Interviewer: What is the target?

Designer: It is the UPF0122 protein Dpep_1842 from Dethiosulfovibrio, or possibly one domain of it.

Interviewer: And the site?

Designer: A mostly helical surface mixing hydrophobic and acidic side chains. All structures and outcomes here are computed, not measured.

Interviewer: The target sequence is: MDANKLDRRFYIAGLYDLYGPVLTEKQRRIYEMHDLQDLSLSEISDELGISRQGISDQLQRARDRLDELENLLGFFERSAAWDGVYADVLRLVDLERDRLPSDFISEIRAILSEVD

The starting binder, a nanobody numbered sequentially along its chain, is: QVQLVESGGGSVQAGGSLRLSCVASGDTSRILGMGWFRQAPGKEREGVAALYTRTGYTYYADSVKGRFTVSLDNAKNTVYLQMNSLKPEDTALYYCAAFAIPPGGSYNSGNSIYWGQGTQVTVSA

Structure prediction before any mutation:
């Protein structure tokens, strides 16, 4: 398992978490079986009755569609940036914990937990 | 920006078990996946097991399926590799890896793959 291929696989999984609903049901099922459940093309072919080439084509289309959506919309990058900001705010609060009232810390955590 | 520290390596007889640990620190909020790679003498580094941190879906090399389990403790930012039924061919230097979104968030602008220093696993016949 090559590190660069695994890195690509994790990135596409991140996109799938956001954009998966815009794929066809067939594309979602095939992608989940192969990329998330680690089934082989042969195992998926046996299960779904689709040729190995047909499965490979649908996987590629699903991944390409996810890339295209992120190129157009940028929601994954925005979400990742927000996660970083949220983590940075909490880190600063924790660094100054001894100088902050506990109810202030609780309110900040409550406010940040409402961001989704 | 992400630091990884492995522990838990050692020597064990064939059939034995070991548990590796890797603690992530620094900018861990952008980590998409974590996993384990290994390198035996004279061989290239190969992926052993990994997981996608948001859902916990796992990937295993065929050579370790059913024997190794990767898991994550999000509260401790720690990924584990439970190695059971160890074989002499599992002998290698084991590296923790973290796969992070690069600054700017574009996959095409270069990936941030962070590596630990490695922990040795030796399995005697």
């Amino acid at each position: 398992m090559d590190a660069n291929k695994l890195d690509r696989r994790f990135y596409i999984a991140g996109l799938y978490d956001l954009y998966g609903p815009v794929l066809t049901e067939k594309q979602r099922r095939i992608y989940e079986m192969h990329d998330l459940q680690d089934l082989s093309l042969s195992e998926i072919s046996d299960e779904l009755g689709i040729s190995r080439q047909g499965i490979s084509d649908q996987l590629q289309r699903a991944r390409d569609r996810l890339d295209e959506l992120e190129n157009l919309l940028g929601f994954f990058e925005r979400s990742a940036a927000w996660d970083g900001v949220y983590a940075d705010v909490l880190r600063l609060v924790d660094l100054e914990r001894d100088r902050l009232p506990s109810d202030f810390i609780s309110e900040i955590r409550a406010i940040l937990s409402e961001v989704d | 920006q992400v630091q990884l520290v492995e522990s838990g390596g050692g020597s064990v007889q064939a059939g034995g078990s070991l548990r590796l640990s890797c603690v992530a620190s620094g900018d861990t909020s952008r980590i998409l996946g974590m996993g384990w790679f290994r390198q035996a003498p004279g061989k290239e580094r190969e992926g052993v097991a990994a997981l996608y941190t948001r859902t916990g879906y796992t990937y295993y090399a065929d050579s370790v399926k059913g024997r190794f389990t990767v898991s994550l403790d999000n509260a401790k930012n720690t990924v584990y590799l439970q190695m059971n039924s160890l074989k002499p061919e599992d002998t290698a230097l084991y590296y923790c890896a973290a796969f992070a979104i690069p600054p700017g968030g574009s996959y095409n602008s270069g990936n941030s793959i962070y590596w630990g220093q490695g922990t040795q696993v030796t399995v005697s016949a």

Is this binder improved by Y to R at position 52, R to K at 54 and G to D at 104?

Designer: It appears not; predicted binding holds level. In CDR2, R52 replaces a hydrogen bond to the target's D17 with a salt bridge, and K54 adds another. D104 in CDR3 only grazes the target's E77. Exposed charge pairs compete with water, which may limit their value. The parent sequence, our best so far, stays.

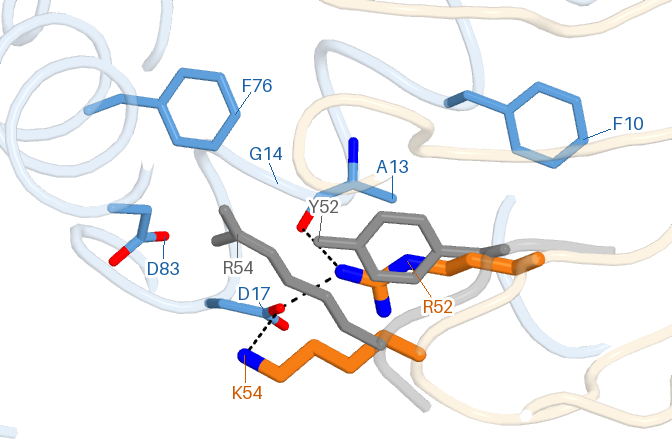
Y to R at 52 and R to K at 54 near target F10, A13 and D17, with old side chains gray, new ones orange and target residues blue. In every panel, a dashed line is a polar contact in that particular model; only those that persist from model to model count as bonds in the text.

Interviewer: What's the binding outcome of L to Y at position 32?

Designer: A predicted improvement, so it enters the parent sequence. This CDR1 leucine lies against the target's F10 and F76. Tyrosine keeps both, reaches Y11 and hydrogen-bonds to D7, so a ring with a polar tip seems to suit this aromatic patch with an acidic edge. Other contacts shift too: the binder's Y59 trades its backbone hydrogen bond from target D35 to M1.

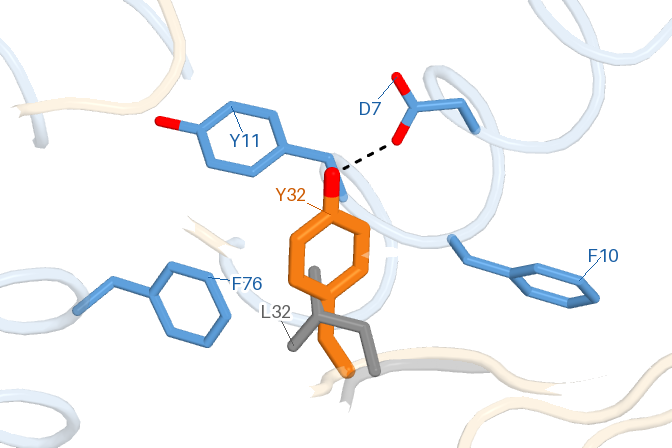
L to Y at 32, with target D7, F10, Y11 and F76.

Interviewer: Where does Y to F at position 59 belong: stronger binder, weaker binder or no change?

Designer: No change is predicted, and Y59 stays. Phenylalanine still touches the target's M1 and L6 but cannot make the hydrogen bond, which appears dispensable.

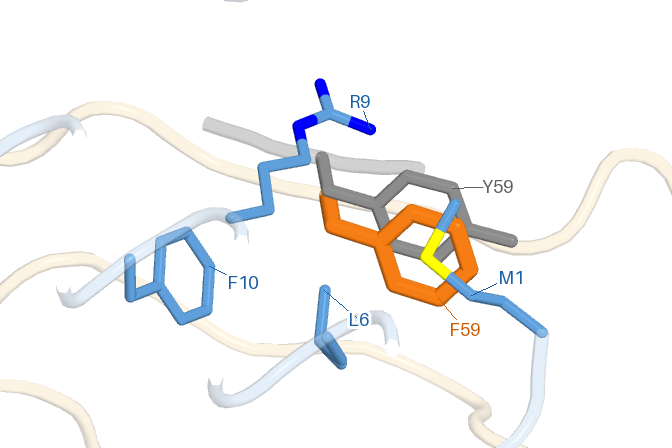
Y to F at 59, with target M1, L6, R9 and F10.

Interviewer: Predict the consequence of S to G at position 112 for target engagement.

Designer: Probably no change, so serine remains. CDR3 loses the serine's hydrogen bond to the target's D7, but the backbone of the binder's G110 supplies one, perhaps compensating.

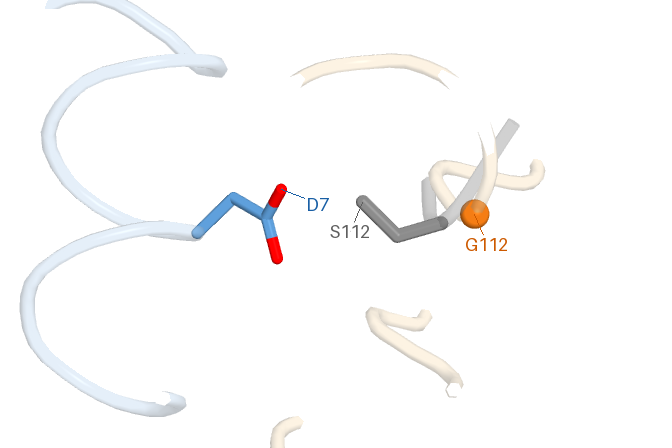
S to G at 112, with target D7.

Interviewer: Does Y to F at position 57 improve the binder?

Designer: It appears not; the prediction barely moves. This CDR2 tyrosine rests on the target's L36, and phenylalanine adds R9, F10 and D35. Touching more residues isn't enough, and Y57 stays.

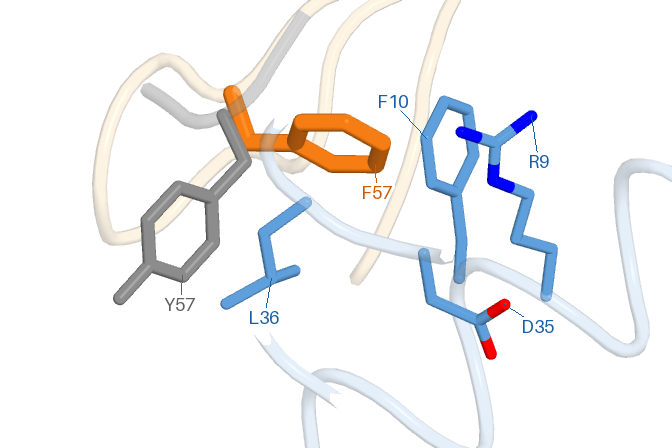
Y to F at 57, with target R9, F10, D35 and L36.

Interviewer: What comes of L to Y at position 51?

Designer: No meaningful predicted shift, and leucine stays. Both CDR2 side chains merely brush the target's F10, so the ring seems to find little to do.

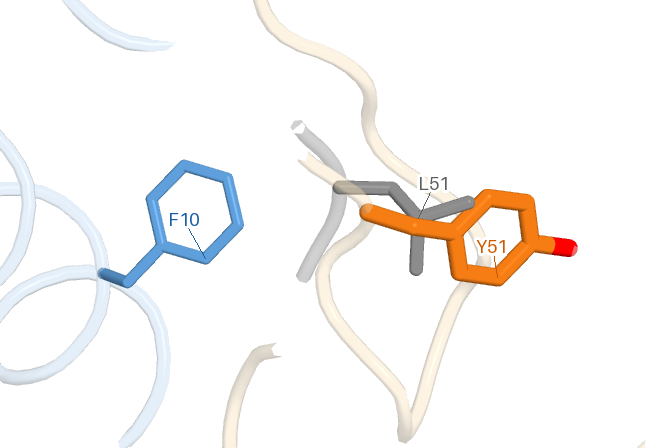
L to Y at 51, with target F10.

Interviewer: Stronger, weaker or unchanged: Y to H at position 32, Y to F at 57 and I to P at 113?

Designer: Much weaker in the model, so all are dropped. H32 keeps the target's F10 but loses Y11, F76 and the D7 hydrogen bond. P113 in CDR3 keeps A3 but loses D7, while F57 touches F10 and L36. F57 is neutral alone, so suspicion falls on the other two, which this step cannot separate.

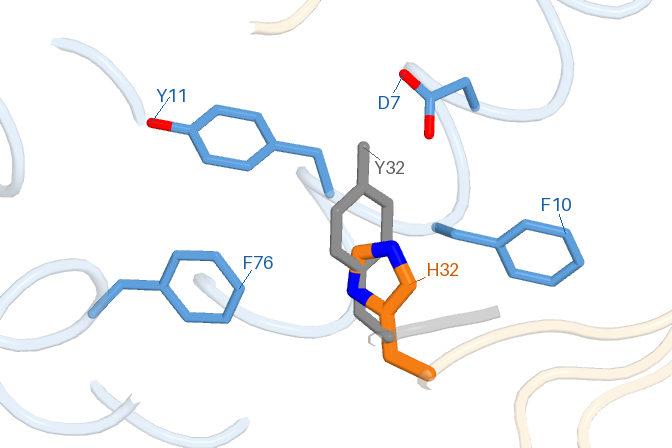
Y to H at 32, with target D7, F10, Y11 and F76.

Interviewer: How should Y to W at position 32 affect engagement?

Designer: It probably weakens it, so tyrosine stays. Tryptophan retains the target's Y11 and F76 but gives up F10 and the D7 hydrogen bond. Tyrosine's shape and hydroxyl seem to matter more than aromatic bulk.

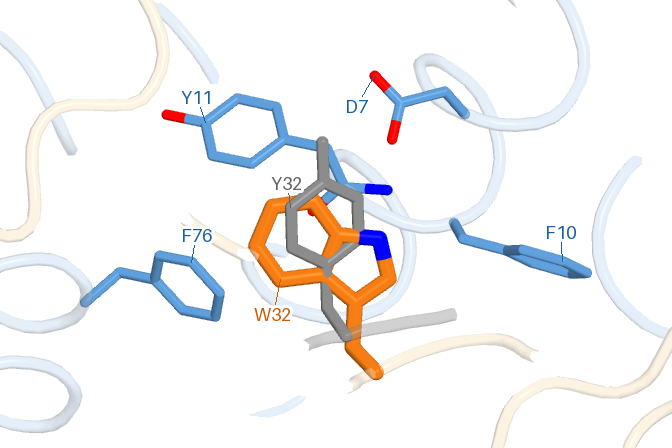
Y to W at 32, with target D7, F10, Y11 and F76.

Interviewer: Is the binder improved by T to L at position 55, F to L at 99 and S to P at 112?

Designer: It appears not; predicted binding worsens sharply, and none is kept. L55 in CDR2 puts a nonpolar group against the target's D17, and the binder's Y52 loses its hydrogen bond there. In CDR3, L99 loses target L6, and P112 loses the D7 bond. Glycine sheds that bond harmlessly, but proline also constrains the backbone. Any of the three could contribute.

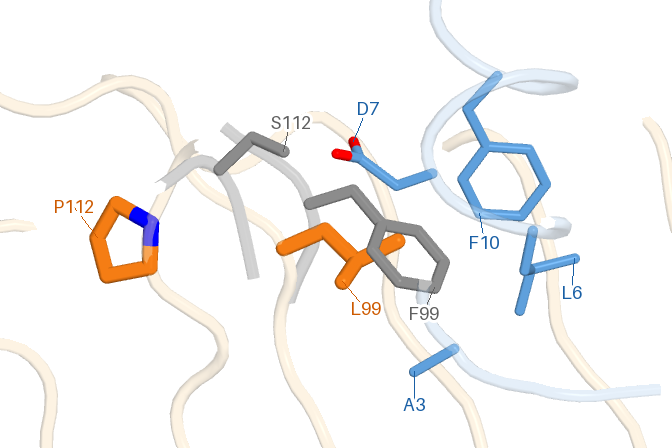
F to L at 99 and S to P at 112, with target A3, L6, D7 and F10.

Interviewer: What's the outcome of R to Y at position 54?

Designer: No meaningful shift is computed, so arginine remains. It skims the target's D17, and tyrosine skims D17 and D83, suggesting a peripheral position.

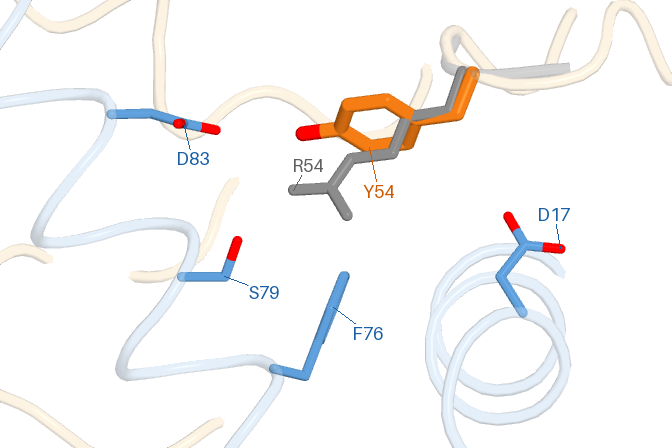
R to Y at 54, with target D17 and D83.

Interviewer: Which bin takes Y to K at position 57: stronger, weaker or no change?

Designer: No predicted change, and tyrosine stays. Lysine keeps the target's L36, hydrogen-bonds to its backbone and forms a salt bridge with D38. The binder's K65 loses its own bridge to D38, so this may be merely an exchange.

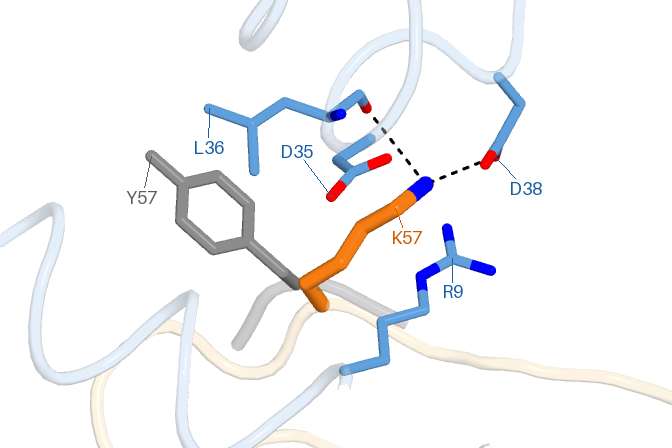
Y to K at 57, with target R9, D35, L36 and D38.

Interviewer: Predict the effect of R to G at position 30.

Designer: Probably no change in engagement; arginine stays. In CDR1 it leans on the target's A80, which glycine hardly reaches, while the binder's R54 gains a salt bridge with target D17. The side chain at 30 looks expendable.

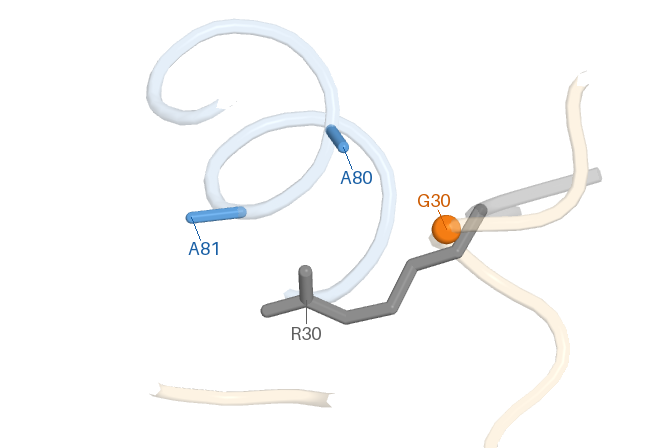
R to G at 30, with target A80 and A81.

Interviewer: Does I to T at position 101 improve binding?

Designer: It appears not; the prediction is level, and isoleucine stays. This CDR3 residue contacts the target's F76 and E77, whereas threonine contacts F76 and Y11. The binder's G104 backbone takes up E77, possibly balancing the smaller side chain.

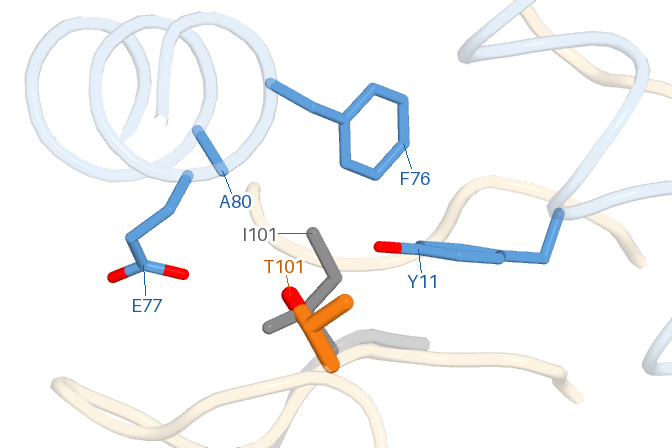
I to T at 101, with target Y11, F76, E77 and A80.

Interviewer: What follows from R to Q at position 30, Y to R at 59 and F to Y at 99?

Designer: A large predicted reduction, so they are discarded. The binder has no reliable placement, leaving no new contacts to read. In the parent sequence, R30 touches target A80, and both Y59 and F99 touch L6. Charge or a hydroxyl near that leucine might be costly, but that is conjecture.

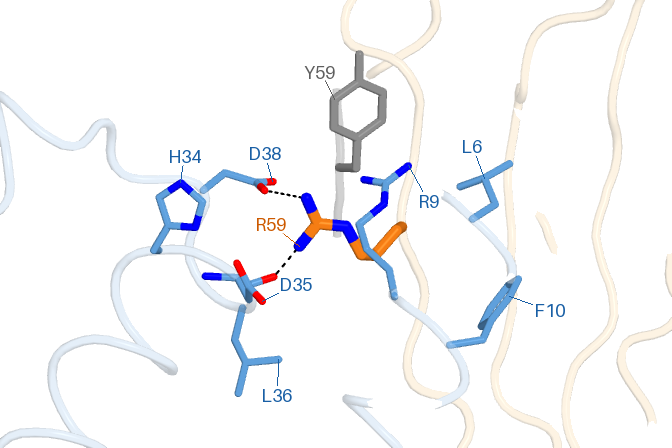
Y to R at 59, with target L6, R9, F10 and D35.

Interviewer: Stronger, weaker or unchanged: A to W at position 50, F to Y at 99 and I to M at 101?

Designer: Far weaker by prediction, again with an uncertain placement, and none is kept. A50 in CDR2 sits against the target's L6 and F10, where tryptophan may not fit, and methionine replaces a residue touching F76 and E77. Y99 appears in both unsettled designs, but never alone, so its role is unclear.

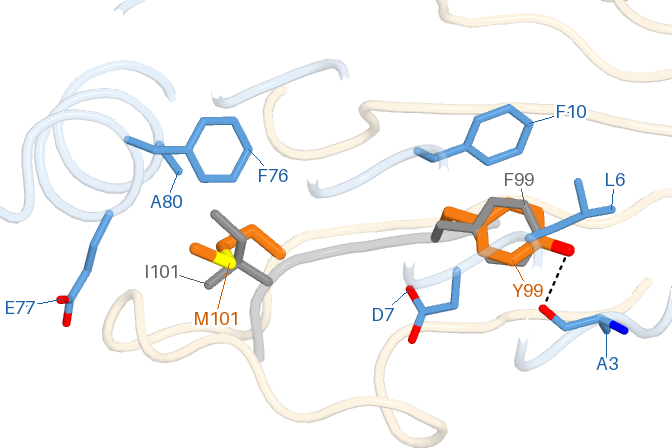
F to Y at 99 and I to M at 101, with target L6, D7, F10 and F76.

Interviewer: Predict the consequence of Y to P at position 57.

Designer: Probably stronger engagement, and proline joins the parent sequence. It keeps the target's L36 and adds F10 and A13, though the binder's K65 loses its bridge to D38. Phenylalanine also reaches F10 without benefit, so the gain may come from a compact fit against A13 or a stiffer CDR2.

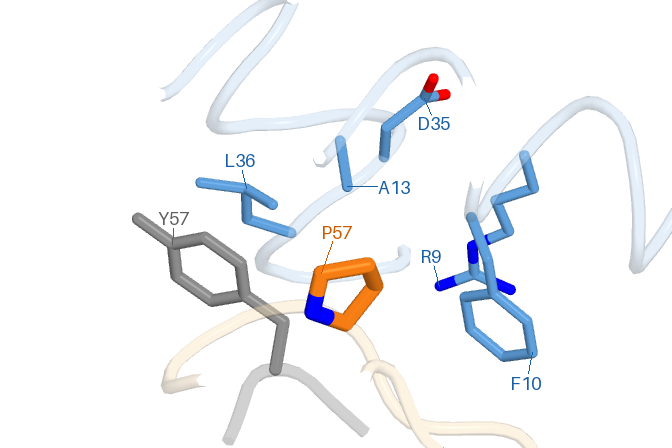
Y to P at 57, with target R9, F10, A13 and L36.

Interviewer: Is the binder improved by Y to M at position 59?

Designer: It appears not; predicted binding is about the same, and Y59 remains. Like phenylalanine, methionine covers the target's M1 and L6 without the hydrogen bond, suggesting that nonpolar contact suffices.

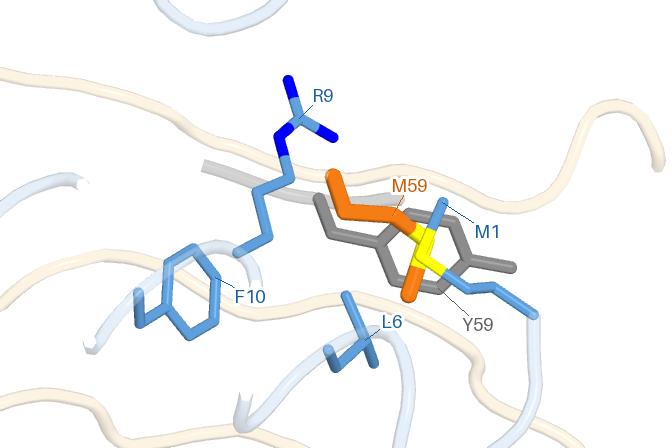
Y to M at 59, with target M1, L6, R9 and F10.

Interviewer: What's the outcome of I to L at position 101, S to T at 106 and N to G at 111?

Designer: A predicted improvement, and all three CDR3 mutations are kept. L101 keeps the target's F76 and trades E77 for Y11. G111 gains a backbone hydrogen bond to target D7, while the binder's S112 and I113 let go of it. Position 106 makes no lasting contact either way. Leucine may suit the aromatic patch and glycine may free the loop, but no mutation is isolated.

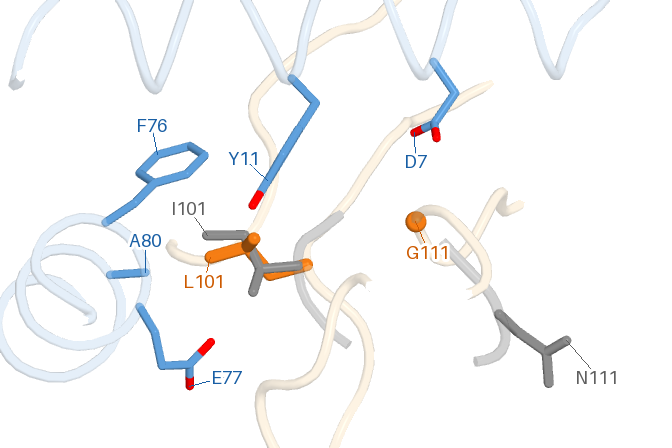
I to L at 101 and N to G at 111, with target D7, Y11, F76 and E77.

Interviewer: Which design is best overall?

Designer: That one, carrying Y32, P57, L101, T106 and G111. It is predicted to bind far better than the start, with a confidently modelled interface.

Its sequence is: QVQLVESGGGSVQAGGSLRLSCVASGDTSRIYGMGWFRQAPGKEREGVAALYTRTGPTYYADSVKGRFTVSLDNAKNTVYLQMNSLKPEDTALYYCAAFALPPGGTYNSGGSIYWGQGTQVTVSA

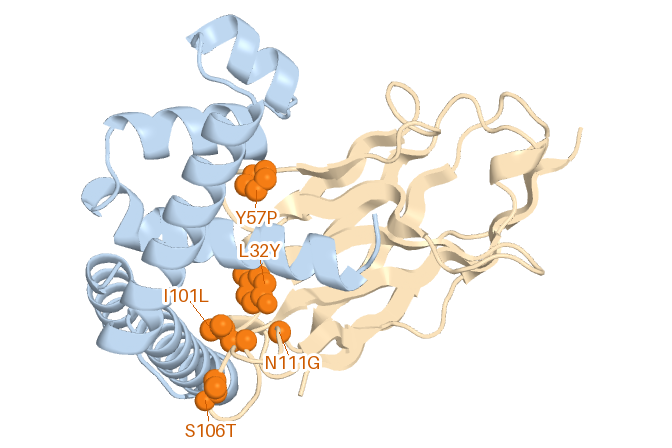
The final complex, with the target pale blue, the binder pale orange and side chains that differ from the start as orange spheres.

Interviewer: So what does this target want from a binder?

Designer: The predictions favor covering its L6, F10, Y11 and F76 while offering hydrogen bonds to D7. On the binder, that means tyrosine at 32 and proline at 57, with leucine at 101 and glycine at 111 supported only in combination. The interface also rests on small A50 and aromatic F99 at target F10, Y52 reaching D17, and Y107 at D7 and Y11. Position 59 accepts tyrosine, phenylalanine or methionine.

Extra salt bridges at the rim bring no predicted gain. Avoid tryptophan at 32, and be wary of mutations seen only in poorly predicted combinations, notably histidine at 32, bulk at 50, leucine at 55, arginine at 59, replacements for F99 and proline at 112 or 113.